# Substitutions in a helical minibinder against a restriction enzyme R domain protein

The starting design was a 65-residue, three-helix minibinder that lay across helical and strand residues of its target, a type I restriction enzyme R protein N-terminal domain-containing protein. All structures and changes in binding were computed, not measured.

Target sequence: MQTLNFPTYEFRFKNNENKRYIFDMIRKKFVVLTPEEWVRQHVVHFLLQDRKYPQSLMSVERRIQVNHLTKRYDIVIYRPDGSIFLVVECKAPQVAITQEVFDQIARYNLTLKSENLMVTNGLQHIFYQIDYHRKAYIFLRELPYFYPQNENQKNMTNL

Starting design: MNRATAREELIASFVRFMKDPTDEAYEDLNRAMRRFQSLPGLSDEEQQRLMREVFRESERILREQ

A model of the two together, with the target as the first chain:
Amino acid sequence: MQTLNFPTYEFRFKNNENKRYIFDMIRKKFVVLTPEEWVRQHVVHFLLQDRKYPQSLMSVERRIQVNHLTKRYDIVIYRPDGSIFLVVECKAPQVAITQEVFDQIARYNLTLKSENLMVTNGLQHIFYQIDYHRKAYIFLRELPYFYPQNENQKNMTNL
Amino acid sequence: MNRATAREELIASFVRFMKDPTDEAYEDLNRAMRRFQSLPGLSDEEQQRLMREVFRESERILREQ
Repeated sequence: MQTLNFPTYEFRFKNNENKRYIFDMIRKKFVVLTPEEWVRQHVVHFLLQDRKYPQSLMSVERRIQVNHLTKRYDIVIYRPDGSIFLVVECKAPQVAITQEVFDQIARYNLTLKSENLMVTNGLQHIFYQIDYHRKAYIFLRELPYFYPQNENQKNMTNL
Repeated sequence: MNRATAREELIASFVRFMKDPTDEAYEDLNRAMRRFQSLPGLSDEEQQRLMREVFRESERILREQ
């Protein structure tokens, strides 16, 4: 498995019929380990362990209805009031982050109106917000904290 | 500032940011984006078209390097 630009995490694996599976603690099941899934699971662990995002507010590959179509989102973090705090799009490490990725997230986010967005291929990470009036991006140096952080917590890992 | 200059600055700043995301690269990119957002006389459709062009040209440049 390729080394990603994330901290090292402890994952659960199993093998079945010459395929390797990785445990997804959000979906509560083993899923086939692909290069993209490897990236997605690193994001899940990063958000939970290094950013202390609440596990109960995270969904992975959930289907959401947008304009009469059902769309599947990689990772969504909600606020307790049901609004969306973060949407993440994960790509395999060999896939370049392209205009099509940004357009895809922006189009879906016109309905969801997430506060924050993330695109990653596991090697390069882009954090941003959308100015919905001008449809322009505001790029962030790091993911925002879900809760306000004191000075002692600012030593958390940055990507 | 005119559209061509704003486009060129945004492309250059995005390419630099993607190659080496230093604090200066973030500052330059967000400054270029604010200048683009301030362009007079753009409809929403025109602004979206220009953004697609910026990212497409940036991607082309990044692939060639």

On binder helix 1, Phe14, Phe17 and Met18 together covered target Phe102, Ile126 and Phe139. Helix 2 followed the target's strand around Phe139, with Tyr26 and Asn30 hydrogen-bonding to the target backbone and Asp23 and Glu27 pairing with target Arg141. Helix 3 reached target Thr98, Gln99, Asp103 and Tyr137. This design was the initial lead. Throughout, residues numbered up to 65 are the binder's, and higher numbers are the target's.

## 1. Tyr26 to Phe, Glu59 to Arg

Predicted affinity decreased, and the candidate could not be placed reliably. Tyr26 had hydrogen-bonded to the backbone of target Leu140, and Glu59 had rested against Thr98. Either removing the hydroxyl or reversing the charge may have been responsible.

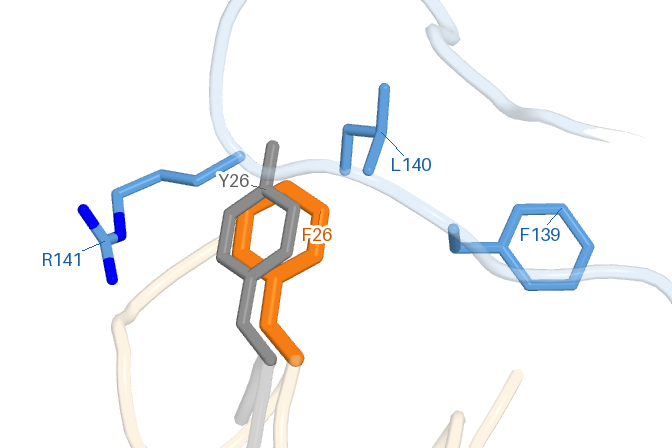
Tyr26 to Phe, with the old side chain gray, the new one orange, and target Phe139, Leu140 and Arg141 blue. The close-ups each come from a single predicted structure, whose polar contacts are dashed; only those that persist from model to model count as bonds in the text.

## 2. Glu27 to Tyr, Leu29 to Glu, Met51 to His, Arg56 to Lys

Computed binding went down sharply, leaving the pose uncertain. Tyrosine could not retain the salt bridge to target Arg141, and polar groups replaced the nonpolar side chains that had met Phe139 and Tyr137. Arg56 had only grazed Gln99.

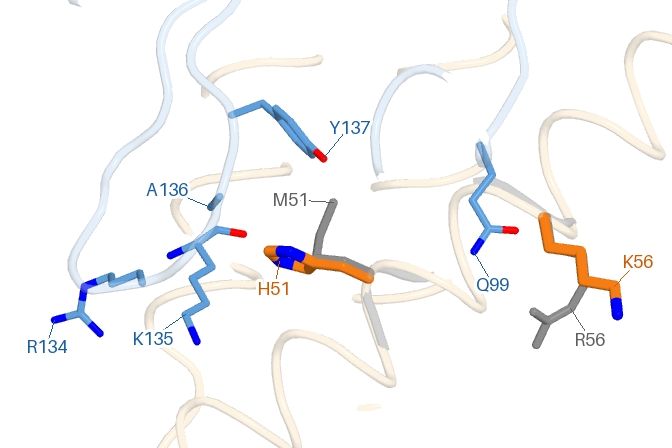
Met51 to His and Arg56 to Lys, overlaid on the earlier pose near target Gln99 and Tyr137.

## 3. Gln48 to Leu, Glu59 to Asp

Predicted affinity increased greatly, and this candidate became the current lead. Gln48 had scarcely reached target Lys135, whereas Leu48 packed against Ala106, plausibly a better match for a nonpolar side chain. The shorter Asp59 kept the Thr98 contact. The binder also shifted, bringing Met51 onto Phe102 and Asn30 onto Ile138, while Phe14 left Phe102 and Phe139 for Thr98. Neither substitution was tested alone.

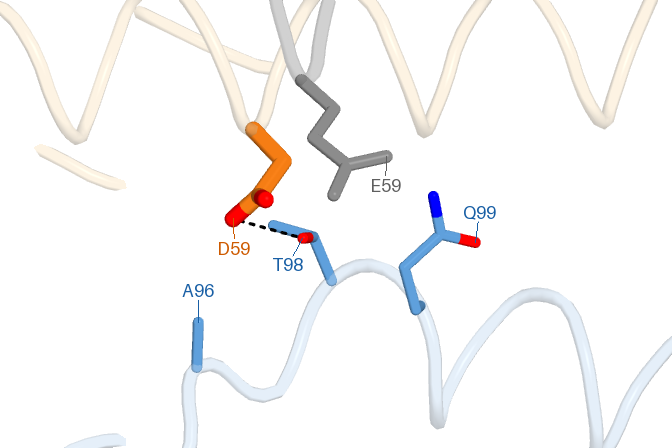
Glu59 to Asp beside target Ala96, Thr98 and Gln99.

## 4. Tyr26 to Gln, Arg52 to Ser

By the model, this candidate was much less likely to bind than the current lead. Gln26 still made backbone hydrogen bonds, now to target Phe139 and Arg141. Ser52, however, hardly reached Phe102, where Arg52 had packed, and Met51 also lost that ring. Uncovering Phe102 may have contributed.

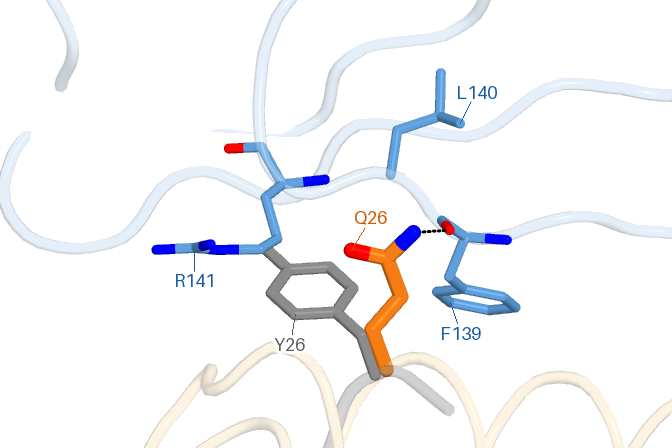
Tyr26 to Gln with target Phe139, Leu140 and Arg141.

## 5. Tyr26 to Val, Met33 to Trp, Arg56 to Tyr, Asp59 to Thr

Computed binding was essentially unchanged, and the current lead stayed. Val26 gave up the Phe139 contact and the hydrogen bond to Leu140. The larger Trp33 additionally reached target Ile105, and Thr59 hydrogen-bonded to Thr98, so gains and losses may have cancelled.

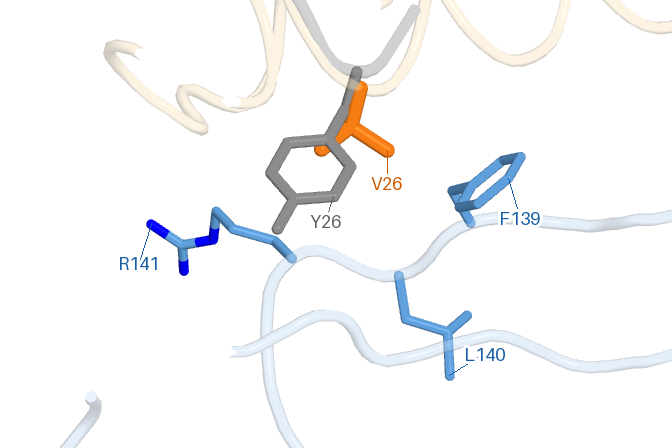
Tyr26 to Val near target Phe139, Leu140 and Arg141.

## 6. Asp23 to Glu, Leu48 to Gln, Ser58 to Met, Asp59 to Glu

This candidate was far inferior by the score and had no dependable pose. It undid both substitutions of candidate 3, a plausible cause, but also lengthened the acid paired with target Arg141.

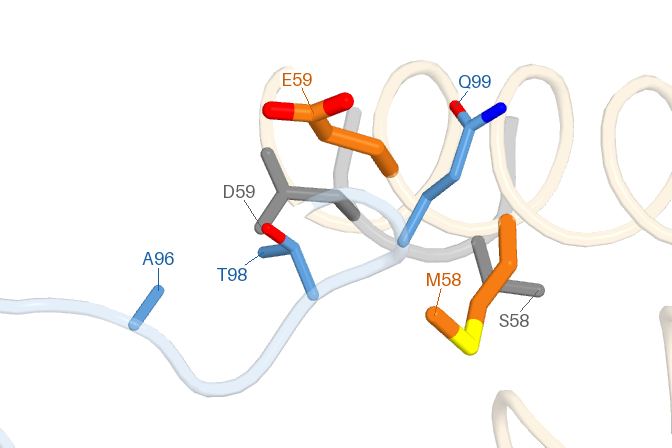
Asp59 to Glu and Ser58 to Met near target Ala96, Thr98 and Gln99.

## 7. Asn30 to Leu, Gln37 to Trp

A large decrease in predicted affinity followed, and the binder's placement was unclear. Asn30 had hydrogen-bonded to the backbone of target Phe139, and Gln37 to that of Lys135 and Tyr137. Amides can both donate and accept such bonds, so the hydrophobic replacements probably suited this strand poorly.

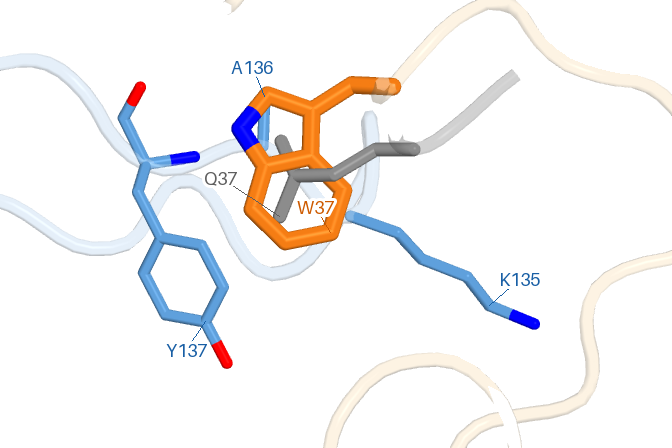
Gln37 to Trp beside target Lys135, Ala136 and Tyr137.

## 8. Phe14 to Trp, Leu48 to Ile, Phe55 to Ile, Arg56 to Lys

Computed binding went down. Trp14 hydrogen-bonded to target Thr98 and spread across Val101, Phe102, Ile126 and Phe139, and Ile48 retained Ala106. However, Ile55 lost Val101 and Met18 lost Ile126. Tryptophan's broader contact apparently did not compensate for the other changes.

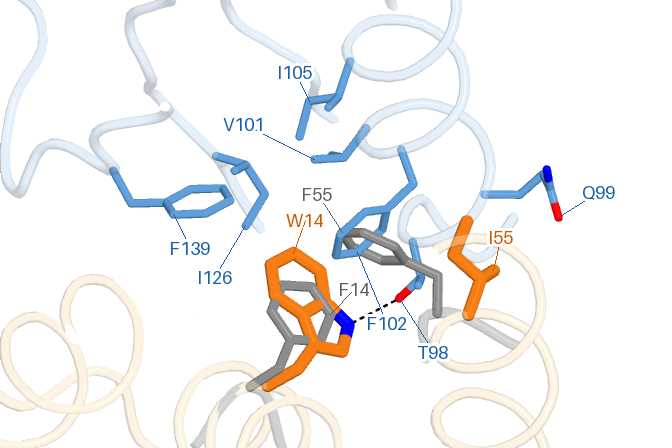
Phe14 to Trp and Phe55 to Ile among target Thr98, Val101, Phe102 and Phe139.

## 9. Lys19 to Phe, Leu48 to Gln

The model rated binding much less likely. Position 19 made no lasting target contact in either form, which pointed to position 48 as the likelier cause. Gln48 left Ala106 and only brushed Leu110, while Met51 lost Phe102 and Tyr26 lost its bond to Leu140.

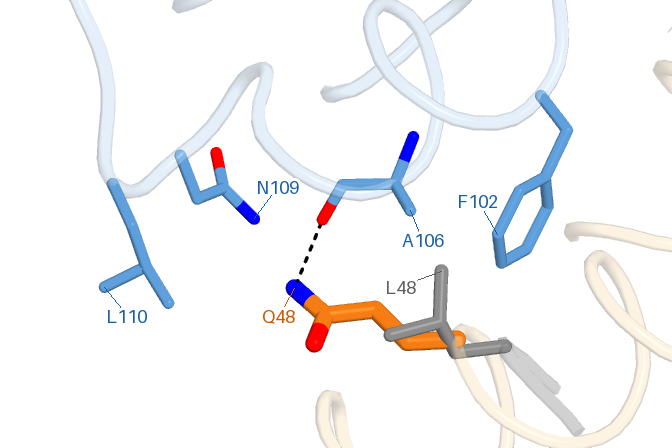
Leu48 to Gln near target Phe102, Ala106 and Leu110.

## 10. Thr5 to Glu, Phe17 to Val, Lys19 to Asn, Arg49 to Glu

Predicted affinity stayed about level, and the substitutions were not kept. Of the replaced residues, only Phe17 had steadily touched the target. Val17 lost that contact with Ile126, suggesting it was dispensable here.

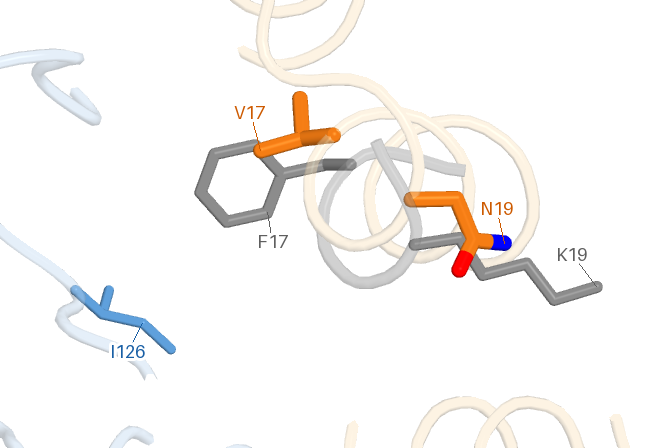
Phe17 to Val and Lys19 to Asn with target Ile126.

## 11. Asp44 to Gln, Phe55 to Val

Computed binding went down steeply. Gln44 exchanged a salt bridge with target Lys135 for a hydrogen bond to Asn109, and Val55 met Gln99 in place of Val101. Losing the charge pair, the aromatic ring or both could explain the result.

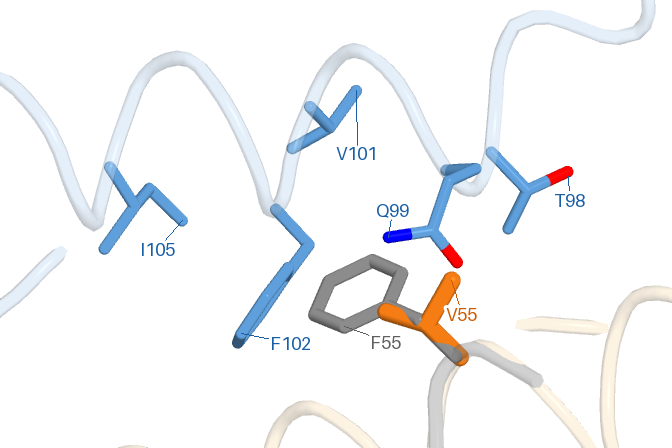
Phe55 to Val beside target Thr98, Gln99, Val101 and Phe102.

## 12. Asn30 to Ser, Phe55 to Tyr

By the score, this candidate was markedly inferior, and its pose was unresolved. Serine may have been too short to bond with the backbone of target Phe139. Tyrosine added a hydroxyl to a ring that had sat against nonpolar Val101 and Phe102.

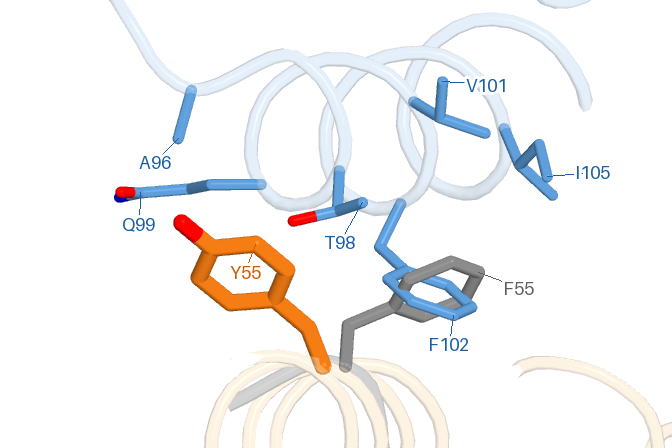
Phe55 to Tyr with target Thr98, Val101 and Phe102.

## 13. Asn30 to Tyr, Leu48 to Phe

Predicted affinity decreased greatly, and no trustworthy complex emerged. The amide that had bonded to target Phe139 was gone, and either new ring may have been too bulky for its site.

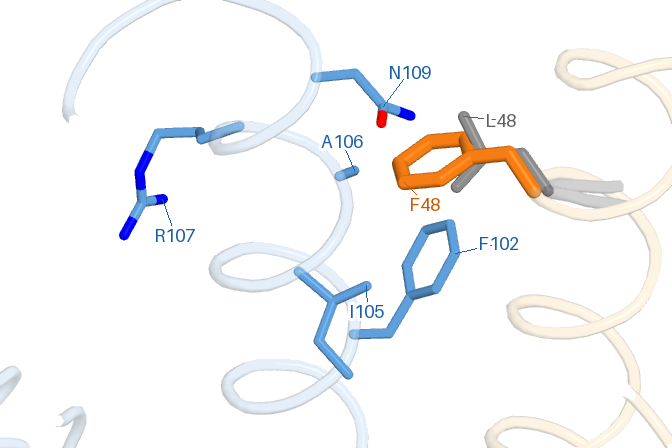
Leu48 to Phe, overlaid on the earlier pose near target Phe102, Ala106 and Asn109.

## 14. Asn2 to Thr, Gln47 to Glu, Arg49 to Glu, Met51 to Leu

Computed binding went up, and all four substitutions entered the current lead. Leu51 kept the contact with target Phe102 and added Tyr137, which Glu47 also grazed. Positions 2 and 49 stayed clear of the target. Leucine's fit against both rings was a plausible explanation, although the more negative charge could also have mattered.

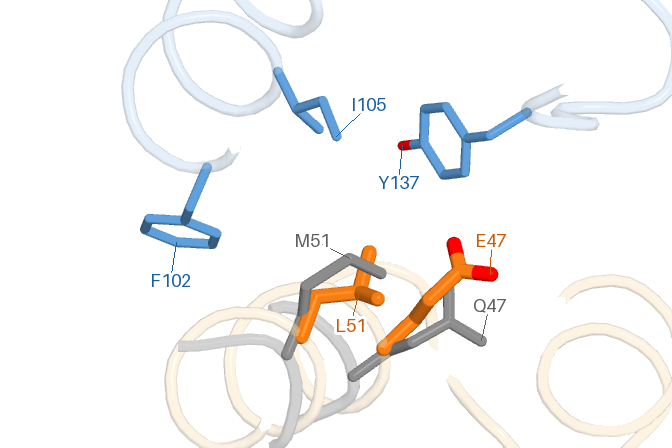
Met51 to Leu and Gln47 to Glu near target Phe102, Ile105 and Tyr137.

## 15. Leu48 to Gln, Asp59 to Glu

This reversion was far less likely to bind than the current lead, by the model. Gln48 gained a hydrogen bond to the backbone of target Ala106 but lost leucine's contact with Phe102, and Glu59 only skimmed Thr98. The new bond apparently could not replace close packing.

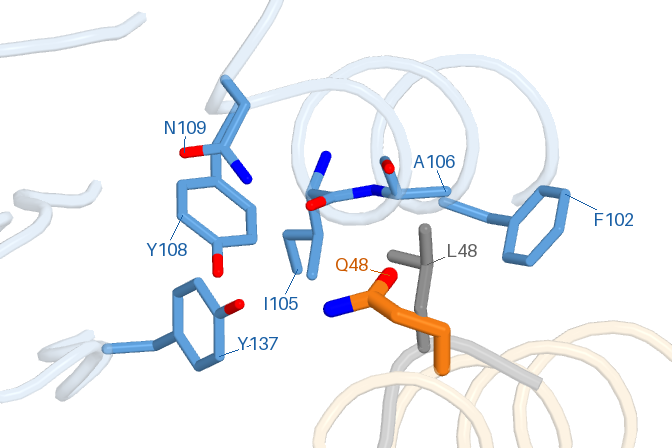
Leu48 to Gln among target Phe102, Ile105 and Ala106.

## 16. Phe14 to Gln, Leu29 to Gln

Predicted affinity decreased sharply, and the docking was uncertain. Phe14 had lain against target Thr98, and Leu29 against Phe139. Polar amides probably served these contacts poorly and may also have loosened the binder's own fold.

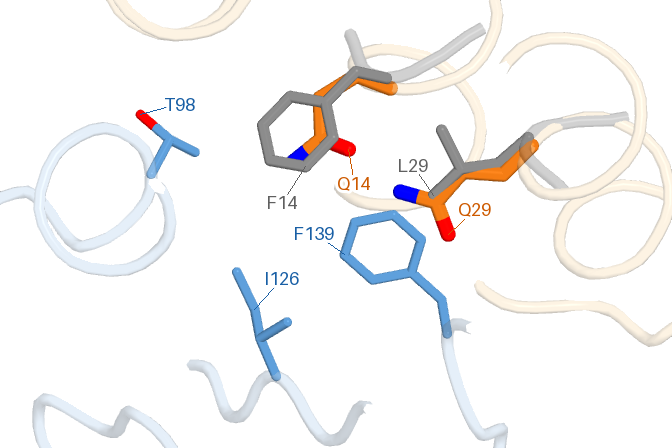
Phe14 to Gln and Leu29 to Gln with target Thr98, Ile126 and Phe139.

## 17. Met33 to Leu, Arg52 to Phe, Phe55 to Ile, Arg63 to Phe

The candidate was far inferior by the score. Met33 had spanned target Tyr137 and Phe139, Arg52 had met Phe102, and Phe55 had covered Thr98, Val101, Phe102 and Ile105. Isoleucine probably covered less, but without a reliable pose the cause remained open.

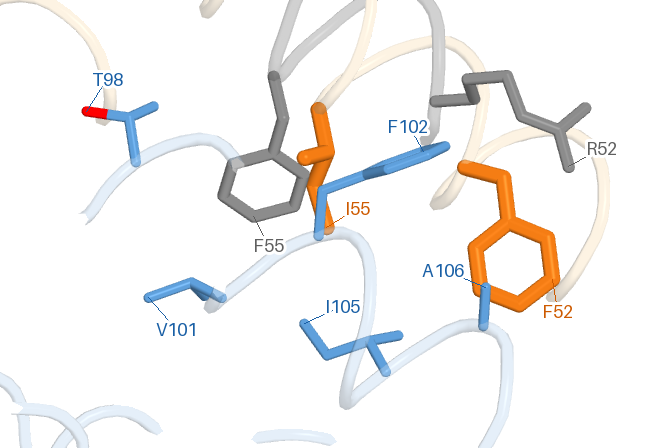
Phe55 to Ile and Arg52 to Phe near target Val101, Phe102 and Ile105.

## The resulting design and the target's preferences

Candidate 14 was the best overall, with predicted affinity far above the start and a confidently modelled interface. It differed from the starting design in carrying Thr2, Glu47, Leu48, Glu49, Leu51 and Asp59.

Final design: MTRATAREELIASFVRFMKDPTDEAYEDLNRAMRRFQSLPGLSDEEELELLREVFRESDRILREQ

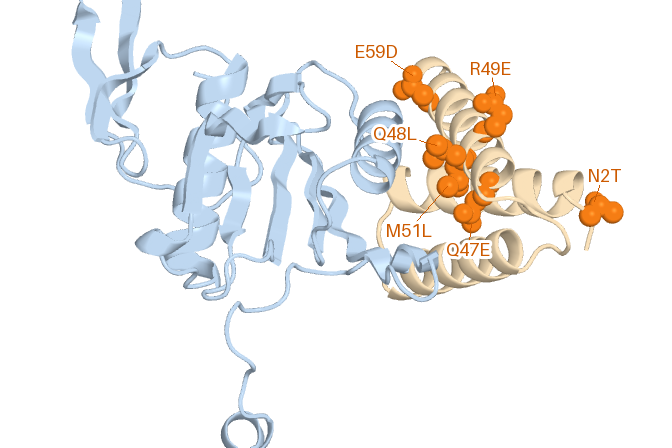
The final complex, with the target pale blue, the binder pale orange and side chains differing from the start as orange spheres.

The predictions favored nonpolar cover of the target helix around Phe102, supplied by Leu48, Leu51 and the ring of Phe55, with the short Asp59 and aromatic Phe14 against Thr98. Along the target strand, they favored amides at binder positions 30 and 37 for backbone hydrogen bonds, and hydrophobic side chains at 29 and 33 against Phe139. Acids at 23 and 44 paired with target Arg141 and Lys135. Positions 17 and 26 each accepted valine in one combination.

The predictions disfavored glutamine at 48, any tested replacement of Asn30 or Phe55, and polar residues at 29. Because substitutions always came in groups, these preferences were inferred from recurring patterns.